The target is an HTH LytTR-type domain-containing protein from a Flavobacteriales bacterium, or possibly one domain of it. The binding site takes in helical stretches, part of a strand and neighboring loops, and the binder is a nanobody.

Target sequence: MMVLRAPLVLRTAHGPQLFDARTLLRFDAEDKYARATTTDGRRIVVLHPLSDLEERLCCGERIGDLLFARTHRSCIVALHHVSGMDKLRNLVFDEHPAAPLSKRAWQELADLLGSLRHRRP

Starting nanobody, numbered sequentially along the chain: QVQLVESGGGLVQAGGTLKLSCAASGSTSGIYRMAWYRQAPGKQRELVASIFFLGTTKYADSVKGRFTISKDNAENTLYLRMNSLKPEDTAVYYCKASSVLRGRFYDYWGQGTQVTVSS

Computed backbone of the complex, before any changes:
Amino acid sequence: MMVLRAPLVLRTAHGPQLFDARTLLRFDAEDKYARATTTDGRRIVVLHPLSDLEERLCCGERIGDLLFARTHRSCIVALHHVSGMDKLRNLVFDEHPAAPLSKRAWQELADLLGSLRHRRP
Amino acid sequence: QVQLVESGGGLVQAGGTLKLSCAASGSTSGIYRMAWYRQAPGKQRELVASIFFLGTTKYADSVKGRFTISKDNAENTLYLRMNSLKPEDTAVYYCKASSVLRGRFYDYWGQGTQVTVSS
Repeated sequence: MMVLRAPLVLRTAHGPQLFDARTLLRFDAEDKYARATTTDGRRIVVLHPLSDLEERLCCGERIGDLLFARTHRSCIVALHHVSGMDKLRNLVFDEHPAAPLSKRAWQELADLLGSLRHRRP
Repeated sequence: QVQLVESGGGLVQAGGTLKLSCAASGSTSGIYRMAWYRQAPGKQRELVASIFFLGTTKYADSVKGRFTISKDNAENTLYLRMNSLKPEDTAVYYCKASSVLRGRFYDYWGQGTQVTVSS
């Protein structure tokens, strides 16, 4: 039996749903709520504003080995899925569109991303 | 490894103000969250306030509007300004740092500083 490694309940248009937080790539602002994007590319509107998600995911108790950060006023990013930063200060993912990063957060995030990496060949 | 040293505790009259400090040293570049916890005699340790490395804060309901958490990144020092202190705030206050290194997560705790609020 497979056990969810990072359970997270989020409200959706179809009621509360259980996600494995390891599969969440990012949240983008959408009107007063947010749109979650999964690592397999699904996009789901969650009935939570980014401010609530930030308090829960960034300031609260850590979920597993996952680290979320509000990298831009319109975006929360799962830092453990970031593969790098581009010259325009966007956060790069494997096989997904880049995410925005505010100028204020750029320097702080670069050091932390280095610390999140497991190894380099 | 991160070392945390709290200071600024003491005895204060109800309604008074106190400012706690927590100096972090060692491998501090991986710290993504710092927090104050407190433990009163006979009670479980509880979160008082936390601050994320990008600046967002969270407070326990019992201290909202009275306490302010802040961090000086250049000095790697966490602060807790406590206003309108009540006898119920009496506790040992602990600094916590949450960090990541090579993909592994670590928690570090200070030794604590006593805050006593007299009526």

All structures and binding effects here are computed, not measured. Each design is compared with the reference, the best design so far.

## Lysine at 102

What does Arg102Lys do? The nanobody's Arg102, in CDR3, hydrogen-bonds to the target's Ser115, backbone to backbone.

Computed binding is about unchanged. Lysine keeps that bond, which needs no particular side chain, and the nanobody's Leu54 gains contact with the target's Glu108. The starting design remains the reference.

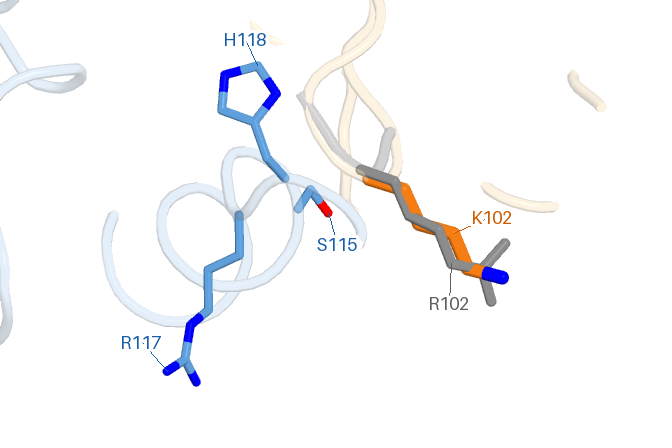
Arg102Lys near Ser115, Arg117 and His118, with the old side chain gray, the new one orange and target residues blue. Each close-up shows one of several predicted models, with close polar atoms joined by dashes; the description keeps to bonds found in a majority of the models.

## A mutation in each CDR

How does Ser29Thr + Thr56Ser + Arg102Lys fare? Ser29 in CDR1 grazes the target's Asp111 and Ser115, Thr56 in CDR2 hydrogen-bonds to Glu54 and touches Cys59, and Arg102 has its backbone bond to Ser115.

Predicted binding is stronger, and this becomes the reference. Thr29 rests against Asp111, Ser56 keeps the Glu54 bond but leaves Cys59, and Lys102 keeps its bond while nearing the like-charged Arg119. The nanobody's Leu54 loses a backbone hydrogen bond to Arg104. Since Arg102Lys alone was neutral, the gain probably involves 29 or 56, but neither is isolated.

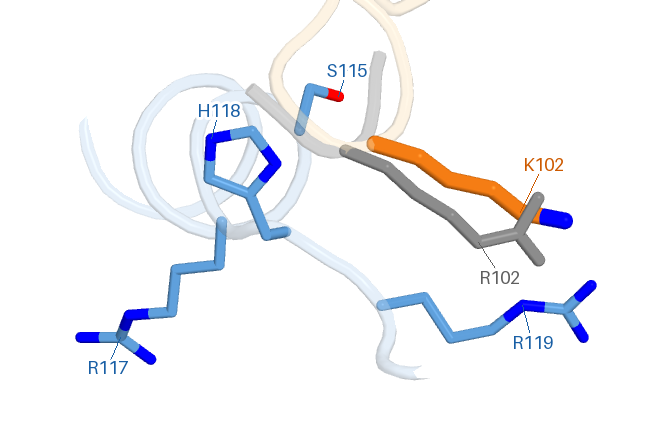
Arg102Lys beside the target's Ser115, Arg117, His118 and Arg119.

## Glutamine at 105

What follows from Phe105Gln? This CDR3 ring lies against the target's Arg62, Asp65, Leu67 and Leu116.

Computed binding goes down sharply. Glutamine hydrogen-bonds to Arg62 and the Asp65 backbone but loses both leucines. New polar bonds apparently cannot replace that hydrophobic contact.

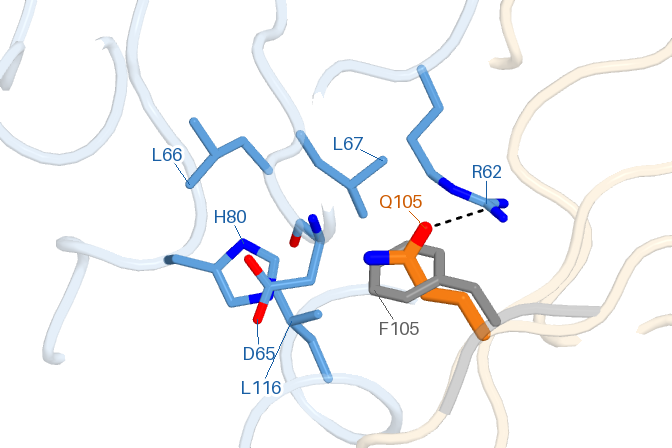
Phe105Gln among the target's Arg62, Asp65, Leu67 and Leu116.

## Serine at 102

Does Lys102Ser matter? The lysine bonds to Ser115 through its backbone and sits near the target's positive Arg119.

The predicted effect is neutral, so lysine stays. Serine keeps the bond, removes the like-charge pairing and touches His118. The backbone seems to be what counts here.

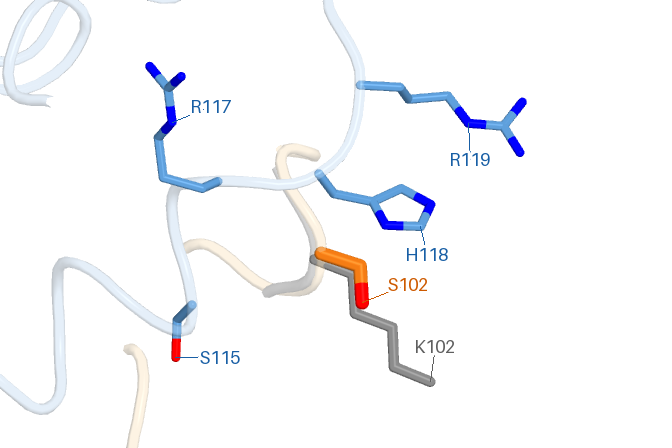
Lys102Ser beside the target's Ser115, His118 and Arg119.

## Tryptophan at 105

What about Phe105Trp, which enlarges the ring touching Arg62, Asp65, Leu67 and Leu116?

It performs about equally in silico and is not adopted. Tryptophan retains those contacts and hydrogen-bonds to Asp65, while the nanobody's Lys64 gains a salt bridge to Glu55. Preserved contact with the leucines probably explains the tolerance.

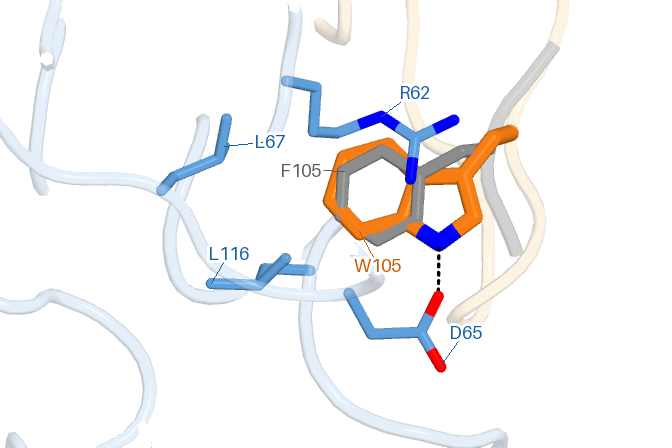
Phe105Trp among the target's Arg62, Asp65, Leu67 and Leu116.

## Positions 30, 56 and 105

Where does Gly30Pro + Ser56Thr + Phe105Asp lead? Gly30 in CDR1 brushes the target's Leu112 and Ser115, Ser56 bonds to Glu54, and Phe105 covers the patch from Arg62 and Asp65 to the leucines.

Predicted binding is far weaker, and the nanobody cannot be placed reliably. An aspartate beside Asp65 and the leucines is a plausible cause, though proline could also distort CDR1, and the mutations cannot be separated.

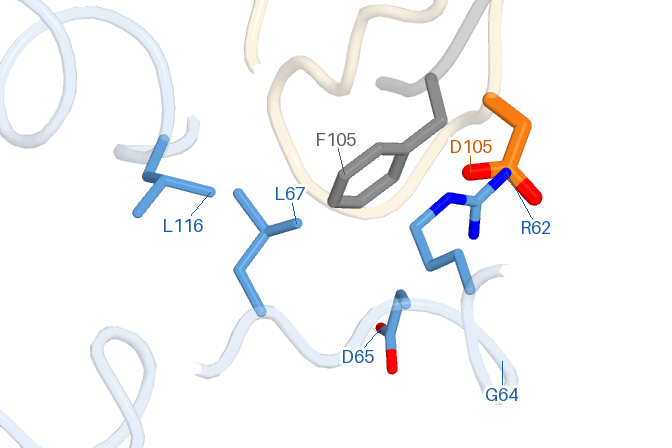
Phe105Asp laid onto the earlier pose, near the target's Arg62, Asp65, Leu67 and Leu116.

## Serine at 100

What happens with Val100Ser? This CDR3 valine nestles against the target's Ser115 and Leu116.

The predicted effect is strongly negative, with no trustworthy binding arrangement. Smaller, polar serine presumably cannot supply the nonpolar surface that meets Leu116.

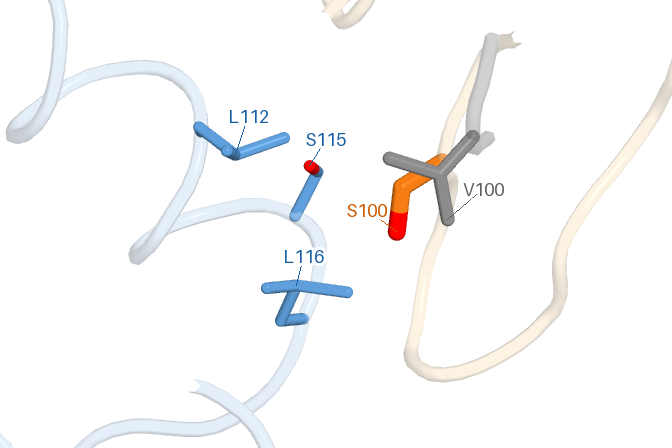
Val100Ser near the target's Leu112, Ser115 and Leu116.

## Histidine at 56

How does Ser56His compare? The serine touches and hydrogen-bonds to the target's Glu54.

It underperforms in silico. Histidine touches Glu54 and Cys59 but makes no hydrogen bond. So far, either the missing bond or the added bulk could be responsible.

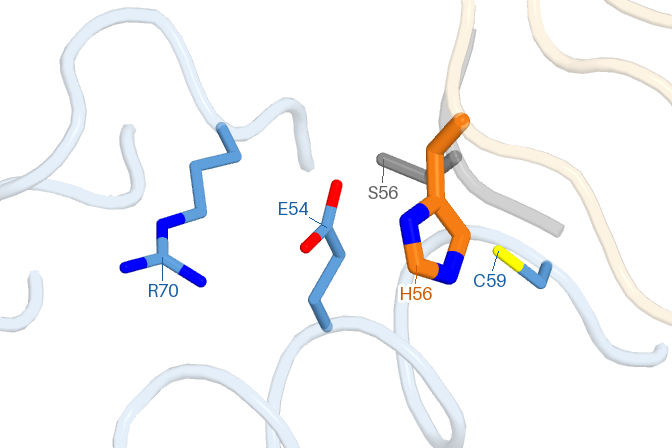
Ser56His near the target's Glu54, Cys59 and Arg70.

## Alanine at 56

And Ser56Ala, which removes the hydroxyl that bonds to Glu54?

Computed binding goes up, making this the reference. Alanine simply rests against Glu54. The hydrogen bond is therefore dispensable, perhaps because water serves the glutamate equally well, and histidine's problem was more likely its size.

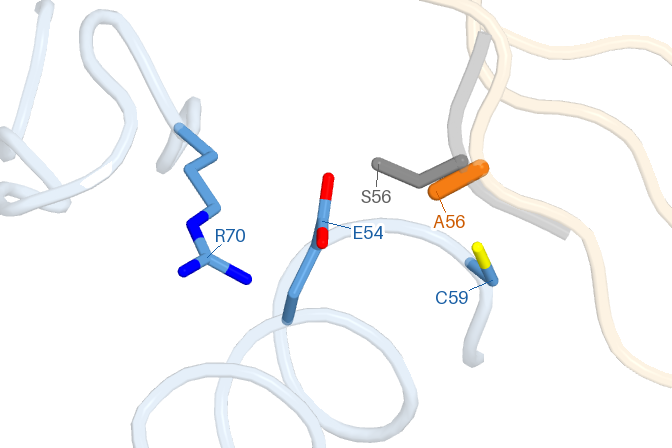
Ser56Ala near the target's Glu54, Cys59 and Arg70.

## Methionine at 32

What does Tyr32Met bring? This CDR1 tyrosine hydrogen-bonds to the target's Arg62 and leans on Leu67 and Leu112.

Computed binding goes down steeply, and the complex is too uncertain to read contacts from. Methionine is hydrophobic but lacks both the rigid ring and the hydroxyl, and either could matter.

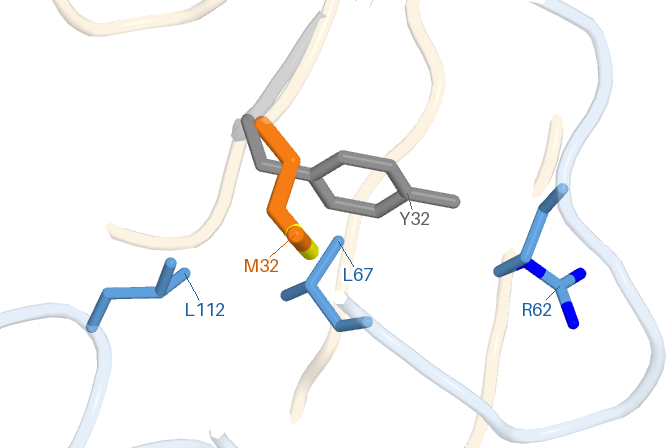
Tyr32Met laid onto the earlier pose, near the target's Arg62, Leu67 and Leu112.

## Leucine at 52

What is the effect of Phe52Leu? The CDR2 ring contacts the target's Cys58, Leu67 and Ala69.

Predicted binding is weaker. Leucine touches Cys58 and Cys59 instead, and the nanobody's Phe53 picks up Ala69. Its Arg33 and Lys58 stop resting against Cys59 and Glu55, respectively, so disturbed neighbors may contribute.

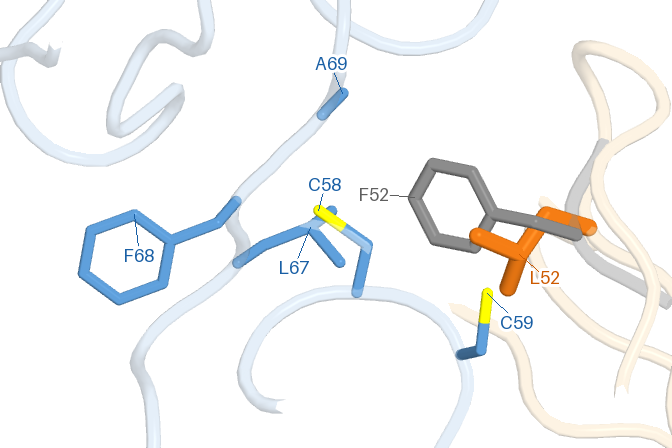
Phe52Leu among the target's Cys58, Cys59, Leu67 and Ala69.

## Threonine at 30

Does Gly30Thr make a difference, where glycine only skims the target's Leu112 and Ser115?

Computed binding holds about level, and glycine stays. Threonine's contact is just as faint, suggesting a position at the margin of the interface.

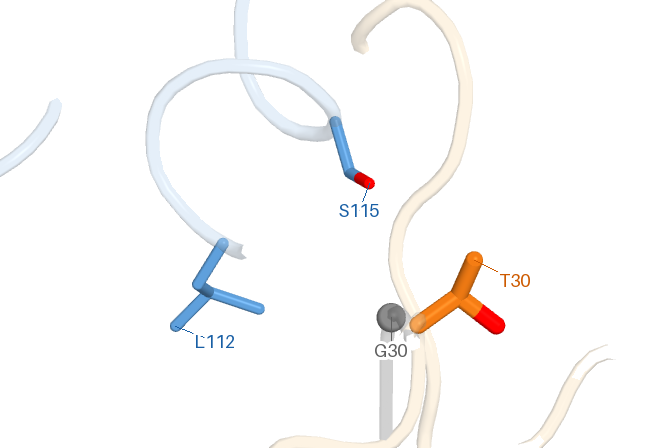
Gly30Thr near the target's Leu112 and Ser115.

## Serine at 52

What of Phe52Ser, replacing the ring that meets Cys58, Leu67 and Ala69?

It outperforms the reference in silico and takes its place. Serine only grazes Cys58 and Cys59. The nanobody's Phe53 gains Ala69, and its Lys96 loses a salt bridge to Glu61. The contacts do not explain the gain, since Phe53 also reached Ala69 with leucine at 52. A small residue may simply let the loop settle better.

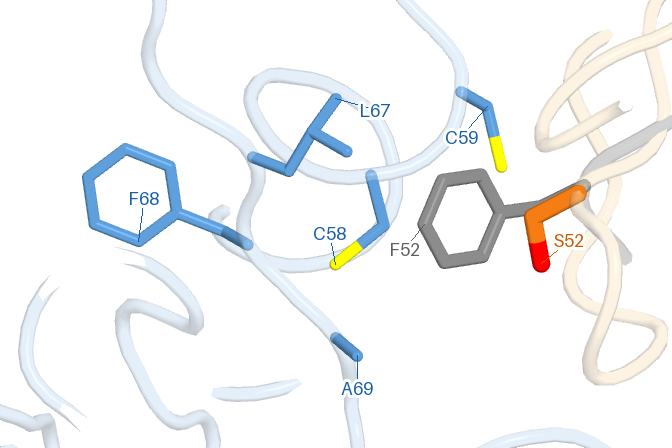
Phe52Ser among the target's Cys58, Cys59, Leu67 and Ala69.

## Positions 30, 53 and 54

How does Gly30Phe + Phe53Asp + Leu54Ile turn out? Gly30 brushes the target's Leu112 and Ser115. In CDR2, Phe53 sits among Ala69, Glu108, Leu109 and Leu112, and Leu54 touches Ala105.

The predicted effect is heavily negative, leaving no dependable placement. Aspartate in a largely hydrophobic pocket beside Glu108 is the likeliest culprit, but the other mutations may contribute.

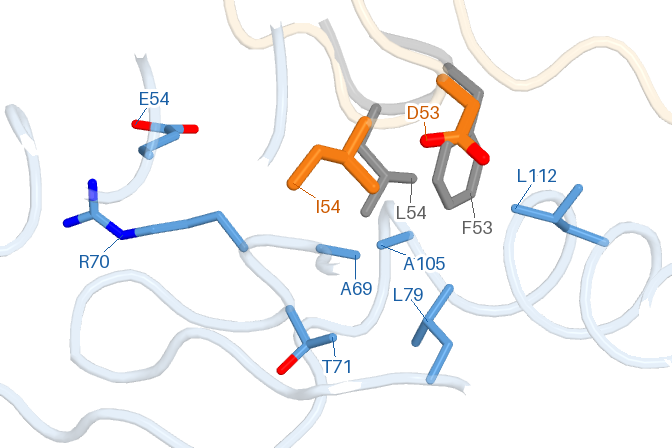
Leu54Ile and Phe53Asp laid onto the earlier pose, near the target's Ala69, Leu79, Ala105 and Leu112.

## Positions 32, 101 and 103

What comes of Tyr32Phe + Leu101Thr + Gly103Ser? Tyr32 bonds to Arg62 and touches Leu67 and Leu112. In CDR3, Leu101 grazes Ser115, and Gly103 pairs its backbone with those of Ser115 and Leu116.

Predicted binding is much weaker, and the nanobody's position is unresolved. Phenylalanine lacks the hydroxyl for Arg62, and serine may hinder a backbone shape that glycine allows, but no mutation can be singled out.

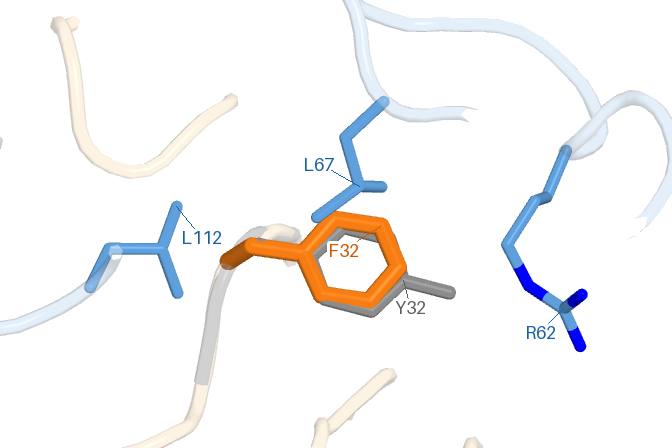
Tyr32Phe laid onto the earlier pose, near the target's Arg62, Leu67 and Leu112.

## Methionine at 100

What does Val100Met do, lengthening the side chain that meets Ser115 and Leu116?

It underperforms by a wide margin in silico. Methionine keeps Leu116 but loses Ser115, and the nanobody's Gly103 loses its backbone bond to Leu116. Its Arg33 trades side-chain contact with Cys59 for Gly60, and Lys102 touches His118. Taken with the serine result, this suggests a need for compact shape as well as hydrophobicity.

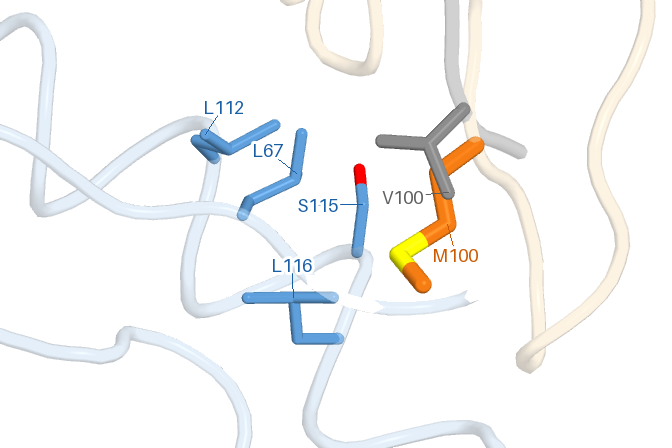
Val100Met among the target's Leu67, Leu112, Ser115 and Leu116.

## Histidine at 105

How does Phe105His fare? In the current reference, the phenylalanine touches the target's Arg62, Asp65 and Leu67.

Computed binding goes down markedly. Like glutamine, histidine bonds to Arg62 and the Asp65 backbone but loses Leu67. The nanobody shifts, giving up Arg33's close fit against Cys59 and Gly103's bond to Leu116. A small polar ring seems insufficient.

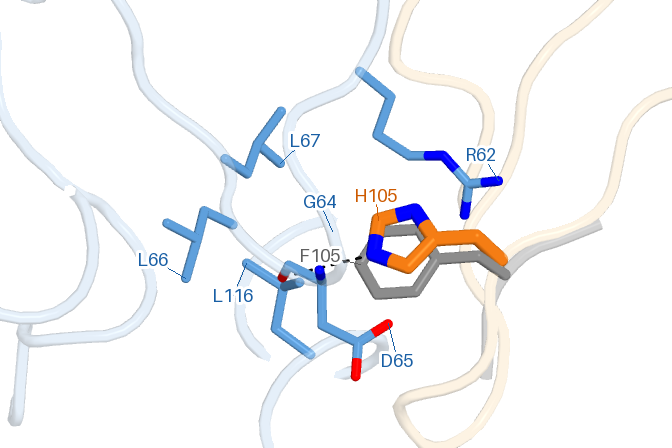
Phe105His among the target's Arg62, Asp65, Leu67 and Leu116.

## The resulting nanobody

The best design carries Ser29Thr + Phe52Ser + Thr56Ala + Arg102Lys. Its predicted binding is far stronger than the starting design's, and its modelled interface is moderately confident.

Final sequence: QVQLVESGGGLVQAGGTLKLSCAASGSTTGIYRMAWYRQAPGKQRELVASISFLGATKYADSVKGRFTISKDNAENTLYLRMNSLKPEDTAVYYCKASSVLKGRFYDYWGQGTQVTVSS

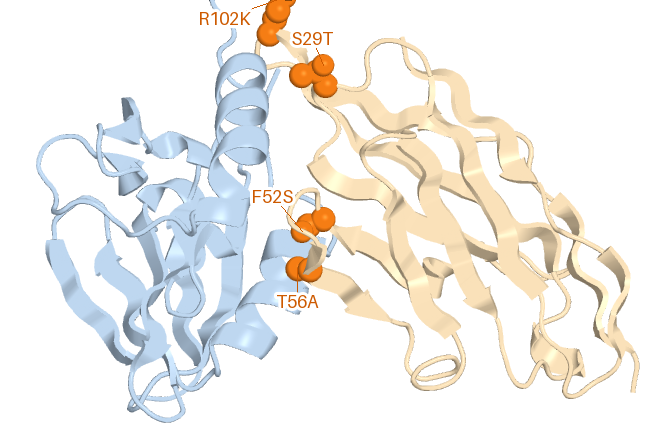
The whole final complex, with the target pale blue, the nanobody pale orange and side chains that differ from the start as orange spheres.

What does this target want? The predictions favor covering its Leu67, Leu112 and Leu116 with well-fitting nonpolar groups: on the nanobody, tyrosine at 32, which also bonds to Arg62, compact valine at 100, and phenylalanine or tryptophan at 105. Phe53 and Gly103 look worth keeping, though they were changed only in combinations. The nanobody's Arg33 and Ser50 bond to the target's Cys59 backbone, and Tyr37 to Glu61, but these were never varied.

In CDR2, the predictions favor small residues, serine at 52 and alanine at 56. Position 102 accepts arginine, lysine or serine, and position 30 tolerates threonine. They disfavor methionine at 32, leucine at 52, histidine at 56, serine or methionine at 100, and trading hydrophobic contact at 105 for extra hydrogen bonds.